Reading the interface of a minibinder against an anti-anti-sigma factor

Our starting design is a helical minibinder of 91 residues, modelled against the anti-anti-sigma regulatory factor of Thermaerobacter. All structures and binding outcomes here are computer predictions, and none has been measured.

Target sequence: MDDVLQLPAGSGHRLLLNGDLDFERAERIAAALQRYAGGPVVLDLSRCQFIDSTGIGVLVDALRSYAARGIEVTAVRVRPAVFEVLEIVGAVDVFGRGLFEIVLDEGEDA

Starting binder: SLMREFMSKYFKFNPKDMSPFELLVPRIRFLTRALLLDDPEASKEELKDIIFKRIKEKLPELSDEEIEEAFDEAYEIVDEFLKEEEEEDEN

A model of the two together, with the target as the first chain:
């Protein structure tokens, strides 16, 4: 099963992370997010129940890379528990509250 | 140079078990590193000014002294990390 599913979304794509964003998956997810070179992107972490320190770094690195490459990130979809962690460490302050969409259901791969 | 390398080294505990006051230094550490990734030439004084404003907006009950003490502690860790990166890159 792929760590990141690339799904059509409008003029761009939704990149659905297929599990937790943690130390075990961090480098594979980082590589997959870096390979994206399409239109506007939704980063979908709705299947991510847990994020650790390394995973937070992966998310930050990806958002910075997309901004540097001129790829618009239209939303970062996160579950409440992950949003709370991101707020506690300051990532929500860095990127702005409006970027994050808090979702209750896991993302569909269709 | 990557945020994930910094986070892996310096955030190995579970932040959900800590109070907002216990997380002040870690939060400032994260913000300082993020600002330096955007502007590697930012001075300590420039970083302090930006971070004071952001922390006061989020936690207005904190005194300037509390924020300054937390900033000095957080900055020391970030500065140490950056010096270690420079030494590794030079060879």
């Amino acid at each position: 099963m792929d760590d990141v599913l690339q799904l059509p979304a409008g003029s761009g794509h939704r990149l659905l992370l297929n599990g937790d964003l943690d130390f075990e998956r961090a480098e594979r997810i980082a590589a997959a997010l870096q390979r994206y070179a399409g239109g506007p992107v939704v980063l979908d972490l709705s299947r991510c129940q847990f994020i650790d320190s390394t995973g937070i770094g992966v998310l930050v690195d990806a958002l910075r890379s997309y901004a540097a490459r001129g790829i618009e990130v239209t939303a970062v979809r996160v579950r409440p528990a992950v949003f709370e962690v991101l707020e506690i460490v300051g990532a929500v302050d860095v990127f702005g509250r409006g970027l994050f969409e808090i979702v209750l259901d896991e993302g569909e791969d269709a | 140079s990557l945020m994930r390398e910094f986070m892996s080294k310096y955030f190995k505990f579970n932040p959900k078990d800590m109070s907002p006051f216990e997380l002040l230094v870690p939060r400032i550490r994260f913000l300082t590193r993020a600002l330096l990734l955007d502007d590697p030439e930012a001075s300590k004084e420039e970083l302090k000014d930006i971070i004071f404003k952001r922390i006061k907006e989020k936690l207005p009950e904190l005194s300037d002294e509390e924020i300054e003490e937390a900033f000095d502690e957080a900055y020391e860790i970030v500065d140490e990390f950056l010096k270690e990166e420079e030494e590794e890159d030079e060879n």

The binder's first helix lies along target residues S53 to D61. Its second helix sets F30 against a nonpolar patch made of target V60, V89, G90, A91 and V94. Nearby, binder R27 and the third helix's K58 form salt bridges with target E87 and D93, while binder D38 pairs with target R64. Each round swaps binder residues in the baseline, meaning the best design so far.

Round 1 tries R27->A and R54->Q. Besides its salt bridges, R27 hydrogen-bonds to the backbone of target E87 and I88; R54, in the third helix, only grazes target D93 and V94. Predicted engagement of the target wanes. The variant cannot be placed reliably, but alanine can make none of R27's side-chain bonds, a plausible cost.

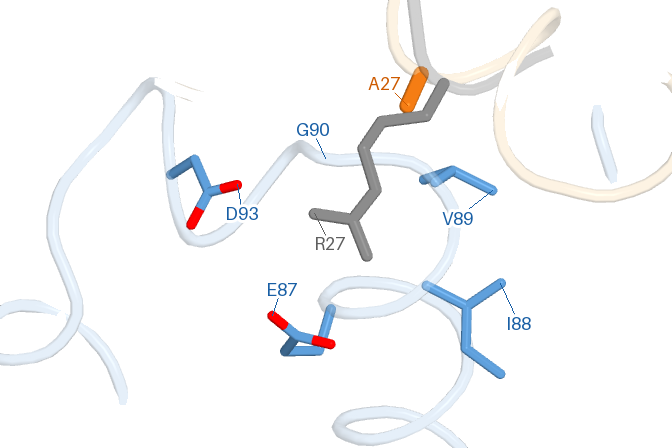
R27->A laid onto the baseline pose near target E87, I88 and D93, with the old side chain gray, the new one orange and target residues blue. Here and below, any dashes link polar atoms that lie close in one sampled model; the description keeps to bonds found in a majority of the models.

Round 2 combines R4->K, F11->L and K58->N. R4 forms salt bridges with target E27 and D61, loop residue F11 has a backbone hydrogen bond with target S53, and K58 pairs with target E87 and D93. Predicted affinity falls below the baseline's. The new contacts are uncertain, though neutral asparagine cannot keep K58's salt bridges.

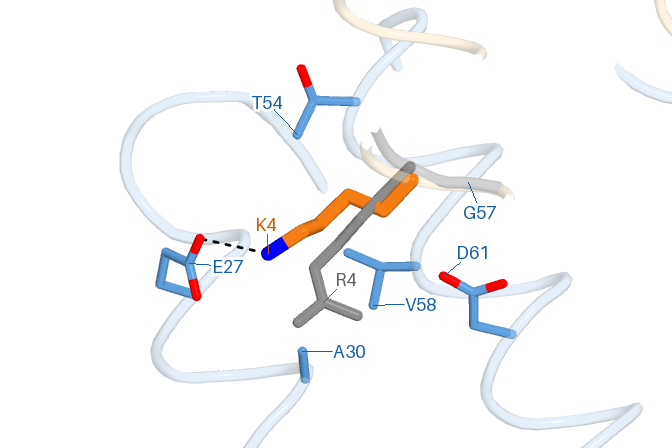
R4->K beside target E27, V58 and D61.

Round 3 makes P15->V and K58->E. Loop residue P15 brushes target V85 and I88, and K58 faces the same two acids. The swaps are predicted to give a poorer binder. No dependable pose emerges, but glutamate would probably be repelled by target E87 and D93.

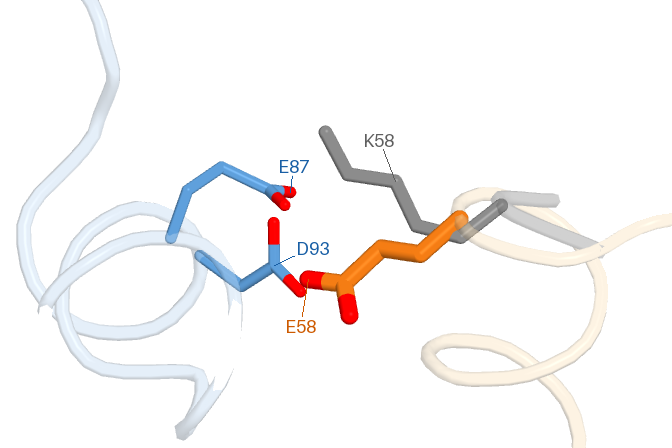
K58->E laid onto the baseline pose beside target E87 and D93.

Round 4 puts M7->L and S8->K in the first helix, where M7 rests on target S53 and I56 and S8 just reaches target T54. The pair appears to impair modelled binding. With the pose unresolved, we can only suspect that branched leucine or long lysine fits badly.

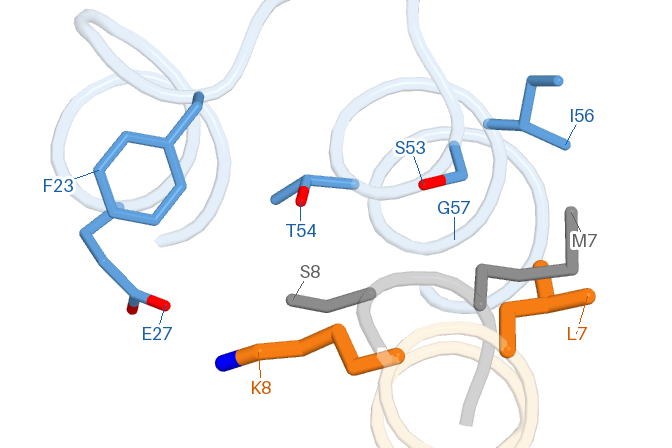
M7->L and S8->K near target S53, T54 and I56.

Round 5 tries L2->N, R4->N and M7->Y. L2 and R4 both contact target D61, and M7 lies against target I56. Together, these swaps are predicted to disfavor binding. There is no trustworthy structure to inspect, and the loss of R4's charge is only one possible cause.

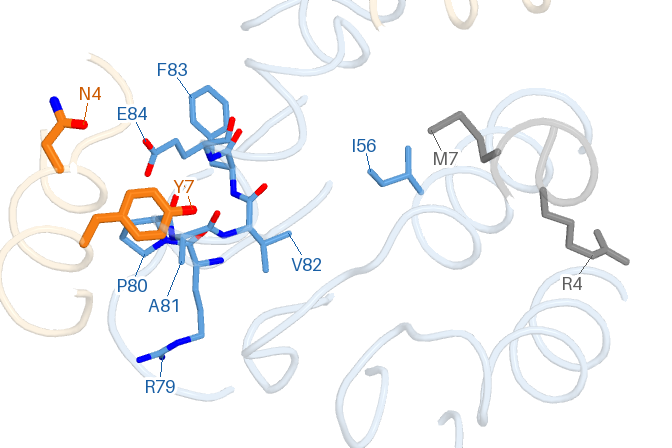
R4->N and M7->Y laid onto the baseline pose, with target I56, A81 and E84 among the residues drawn.

Round 6 brings S8->R, L31->R and L37->F. S8 lies near target T54, while in the second helix L31 touches target G90 and L37 touches target R64. The binder's predicted hold is about unchanged, and the starting design remains the baseline. Lacking a clear pose, we cannot tell tolerance from effects that cancel.

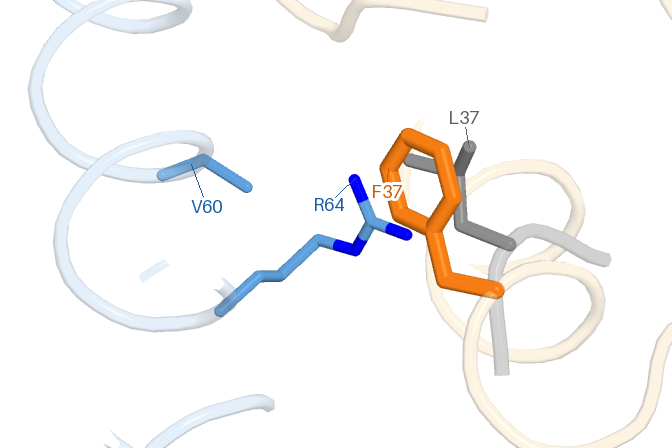
L37->F beside target V60 and R64.

Round 7 makes F30->L and L31->H. F30 covers the nonpolar patch, and L31 meets its edge at target G90. Computed engagement weakens. The variant's placement is uncertain, but the smaller leucine may cover less of the patch, and histidine adds polarity beside it.

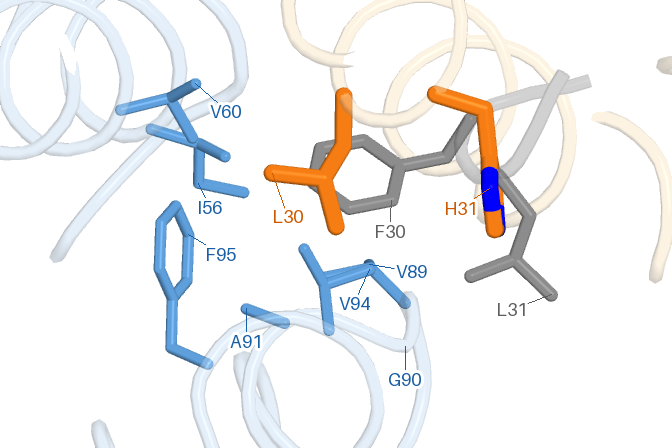
F30->L and L31->H near target V60, V89, G90 and V94.

Round 8 combines M7->F, R29->G, A34->N and L37->Y. M7 contacts target S53 and I56, A34 target V94, and L37 target R64; R29 has no lasting contact. Predicted affinity rises above the baseline's, and all four swaps carry forward. N34 keeps target V94 and adds a hydrogen bond to target R64, on which Y37 rests. F7 lies on target S53, and binder F13 gains a backbone-to-backbone hydrogen bond with that serine. Asparagine's amide oxygen suits an arginine donor, so the new bonds may help, though no swap is isolated.

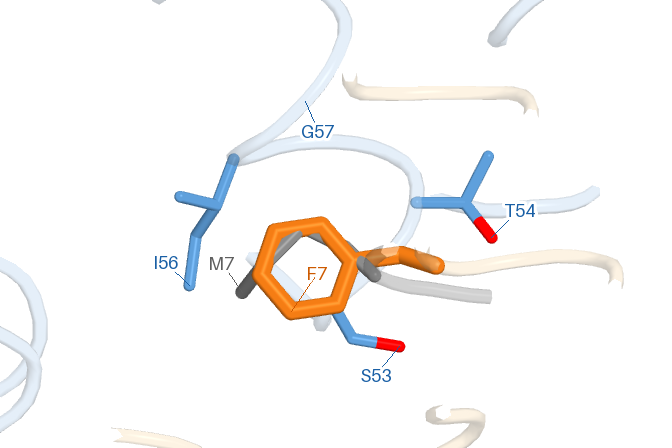
M7->F beside target S53, I56 and G57.

Round 9 tries R4->F, Y37->L and R54->Q. R4 has its two salt bridges and touches target A30, G57 and V58; Y37 leans on target R64, and R54 has no steady partner. The result is predicted to be a far better binder and becomes the baseline. F4 lies over target G57, L37 keeps target R64, and Q54 stays clear. Binder F7 now reaches target I56 and V89, and binder S8 hydrogen-bonds to target T54. The first helix seems to settle more favorably, even without R4's salt bridges.

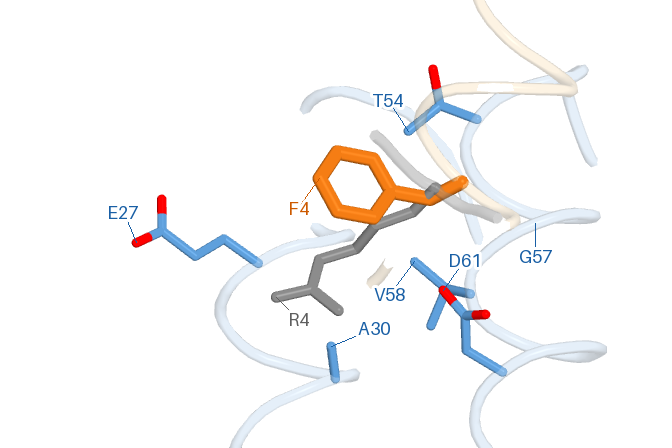
R4->F near target E27, G57 and D61.

Round 10 makes K12->A, F30->W and K58->N. Loop residue K12 has a backbone hydrogen bond with target S53, F30 covers the patch, and K58 bridges target E87 and D93. The swaps appear to impair modelled binding severely. A12 scarcely meets target S53, W30 stays on the patch and bonds to the backbone of target V89, and N58 offers only a hydrogen bond to target D93. Binder F7 and F11 both lose target V89, so crowding by tryptophan may compound the missing salt bridges.

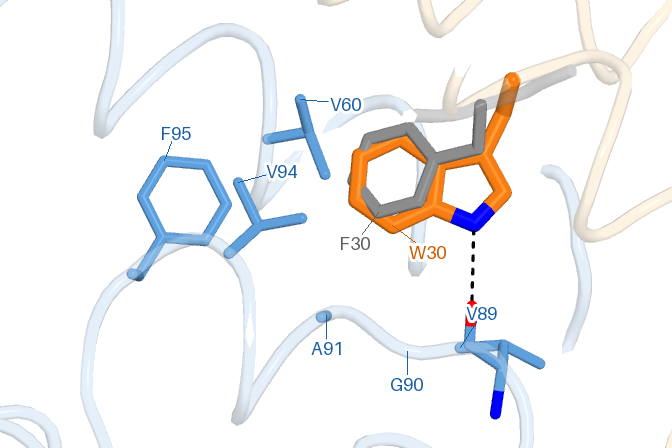
F30->W against target V60, V89, A91 and V94.

Round 11 combines F4->W, F7->M, F11->V and N34->T. F4 covers target G57, F7 spans target S53, I56, G57 and V89, F11 also touches target V89, and N34 bonds to target R64. As a set, the swaps are predicted to disfavor binding strongly. W4 adds target V58, but neither M7 nor V11 reaches target V89, and T34 trades the hydrogen bond for contact with target V94. Those losses probably outweigh the gains.

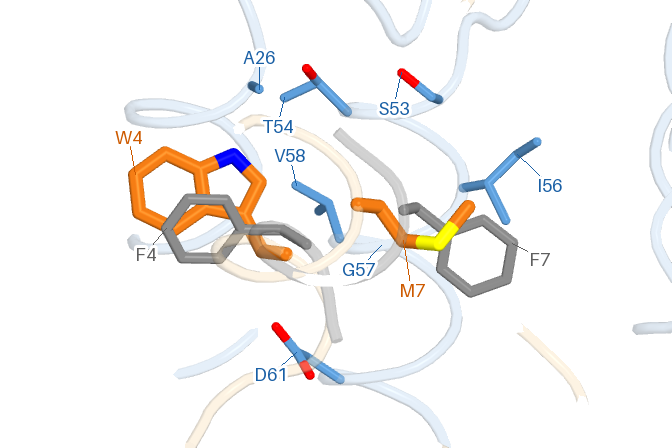
F7->M and F4->W near target S53, I56, G57 and V58.

Round 12 tries F7->M and F11->V with D17->E. Both rings touch target V89, while loop residue D17 has no regular contact. The predicted hold loosens sharply. M7 retains only target S53, neither V11 nor E17 engages steadily, and binder S8 and K12 lose their hydrogen bonds. Two rounds now suggest that one or both rings help seat the first helix and loop.

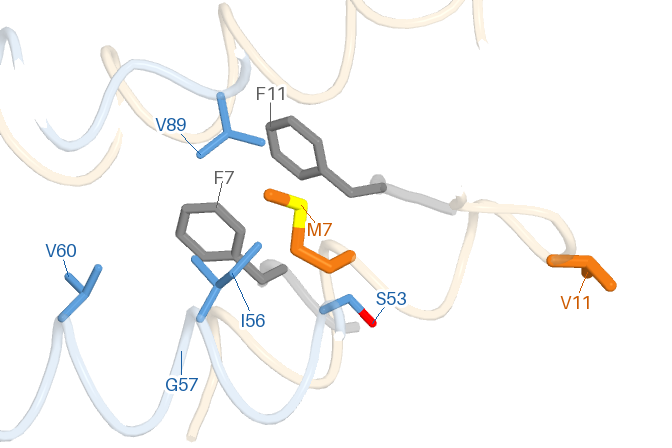
F7->M and F11->V near target S53, I56 and V89.

Round 13 pairs F4->Q with P26->A. F4 lies on target G57 and has a backbone hydrogen bond with target D61; P26, in the second helix, makes no sustained contact. Predicted engagement intensifies, and both swaps enter the baseline. Q4 keeps the backbone bond and rests against target T54 and V58, while A26 stays off the target. Glutamine may suit this partly polar edge, or removing proline may steady the helix carrying F30.

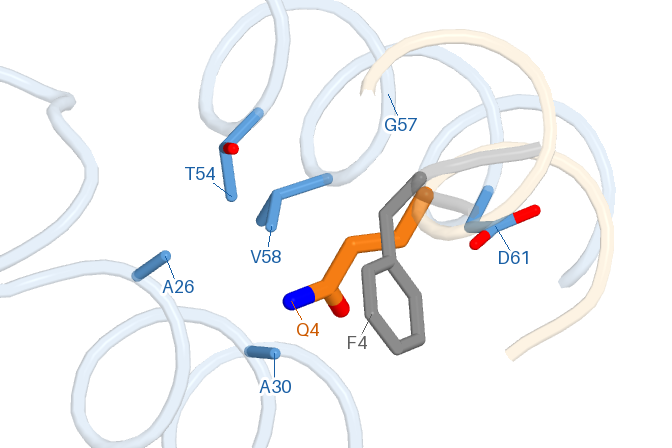
F4->Q beside target T54, V58 and D61.

Round 14 makes P15->I, F30->K, N34->E and L37->F. P15 touches target V85 and V89, F30 sits on the patch, and N34 and L37 meet target R64. Predicted affinity stands far below the baseline's. No convincing pose is found, but burying lysine's charge among valines is a likely penalty.

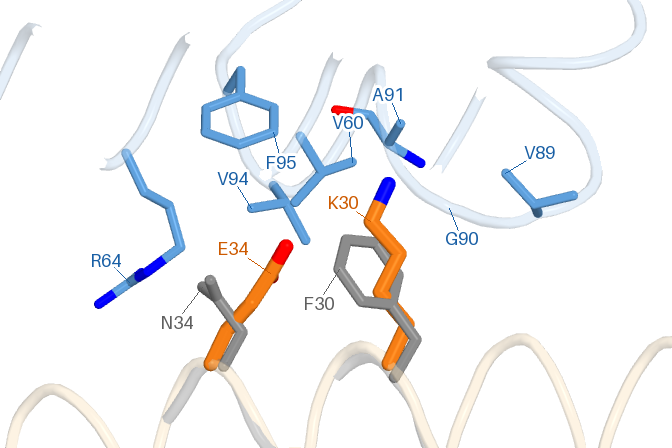
F30->K and N34->E laid onto the baseline pose near target V60, R64 and V94.

Round 15 tries Q4->I, F13->Y, K16->Q and F30->D. Q4 touches target T54 and V58, and F30 the patch; in the loop, F13 lies on target F50 and D52, and K16 pairs with target E84. The swaps are predicted to leave a far poorer binder. Its contacts cannot be read reliably, though short, charged aspartate seems ill suited to the nonpolar patch.

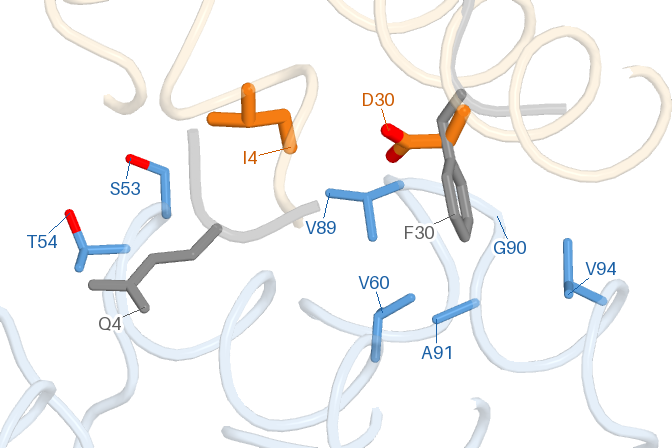
Q4->I and F30->D laid onto the baseline pose near target T54, V60 and V94.

Round 16 places E69->K and E85->V in the fourth helix, where neither glutamate has a steady target contact. The pair appears to impair modelled binding greatly. The new residues also stay off the target, and contacts shift elsewhere, with binder F7 losing target V60 but gaining target S53. These shifts do not explain so large a drop.

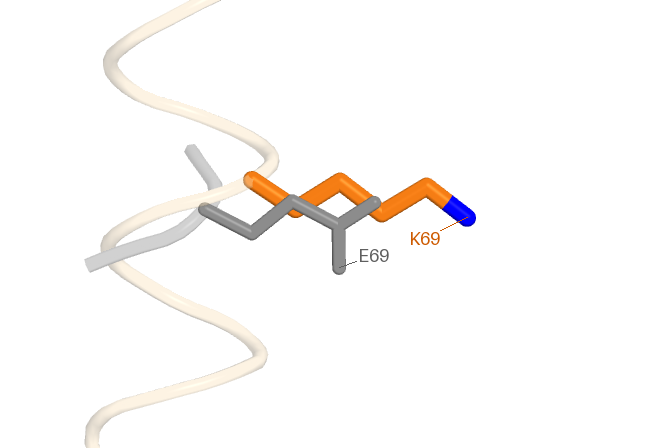
E69->K, with no target residue close enough to be drawn.

The best design overall comes from round 13 and is predicted to bind far better than the start, with a confidently modelled interface. Its net swaps are R4->Q, M7->F, P26->A, R29->G, A34->N and R54->Q.

Final binder: SLMQEFFSKYFKFNPKDMSPFELLVARIGFLTRNLLLDDPEASKEELKDIIFKQIKEKLPELSDEEIEEAFDEAYEIVDEFLKEEEEEDEN

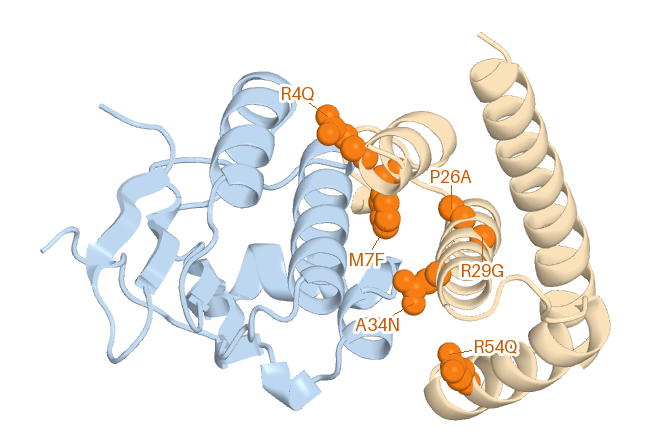
The whole final complex, with the target pale blue, the binder pale orange and side chains that differ from the start as orange spheres.

What does this target want? Because the swaps come in groups, each positional preference is an inference. The predictions favor phenylalanines at binder positions 7, 11 and 30, covering the nonpolar surface around target I56, V60, V89 and V94. Around them they favor positive side chains at binder 27 and 58 for the acidic spot at target E87 and D93, and a hydrogen-bond acceptor such as asparagine at binder 34 for target R64. The favored design also has neutral glutamine at 4, a serine at 8 that bonds to target T54, and a loop whose backbone pairs with target S53. The predictions argue against charging or resizing binder F30, shrinking F7 and F11 together, removing K58's positive charge, or assuming that swaps away from the interface are harmless.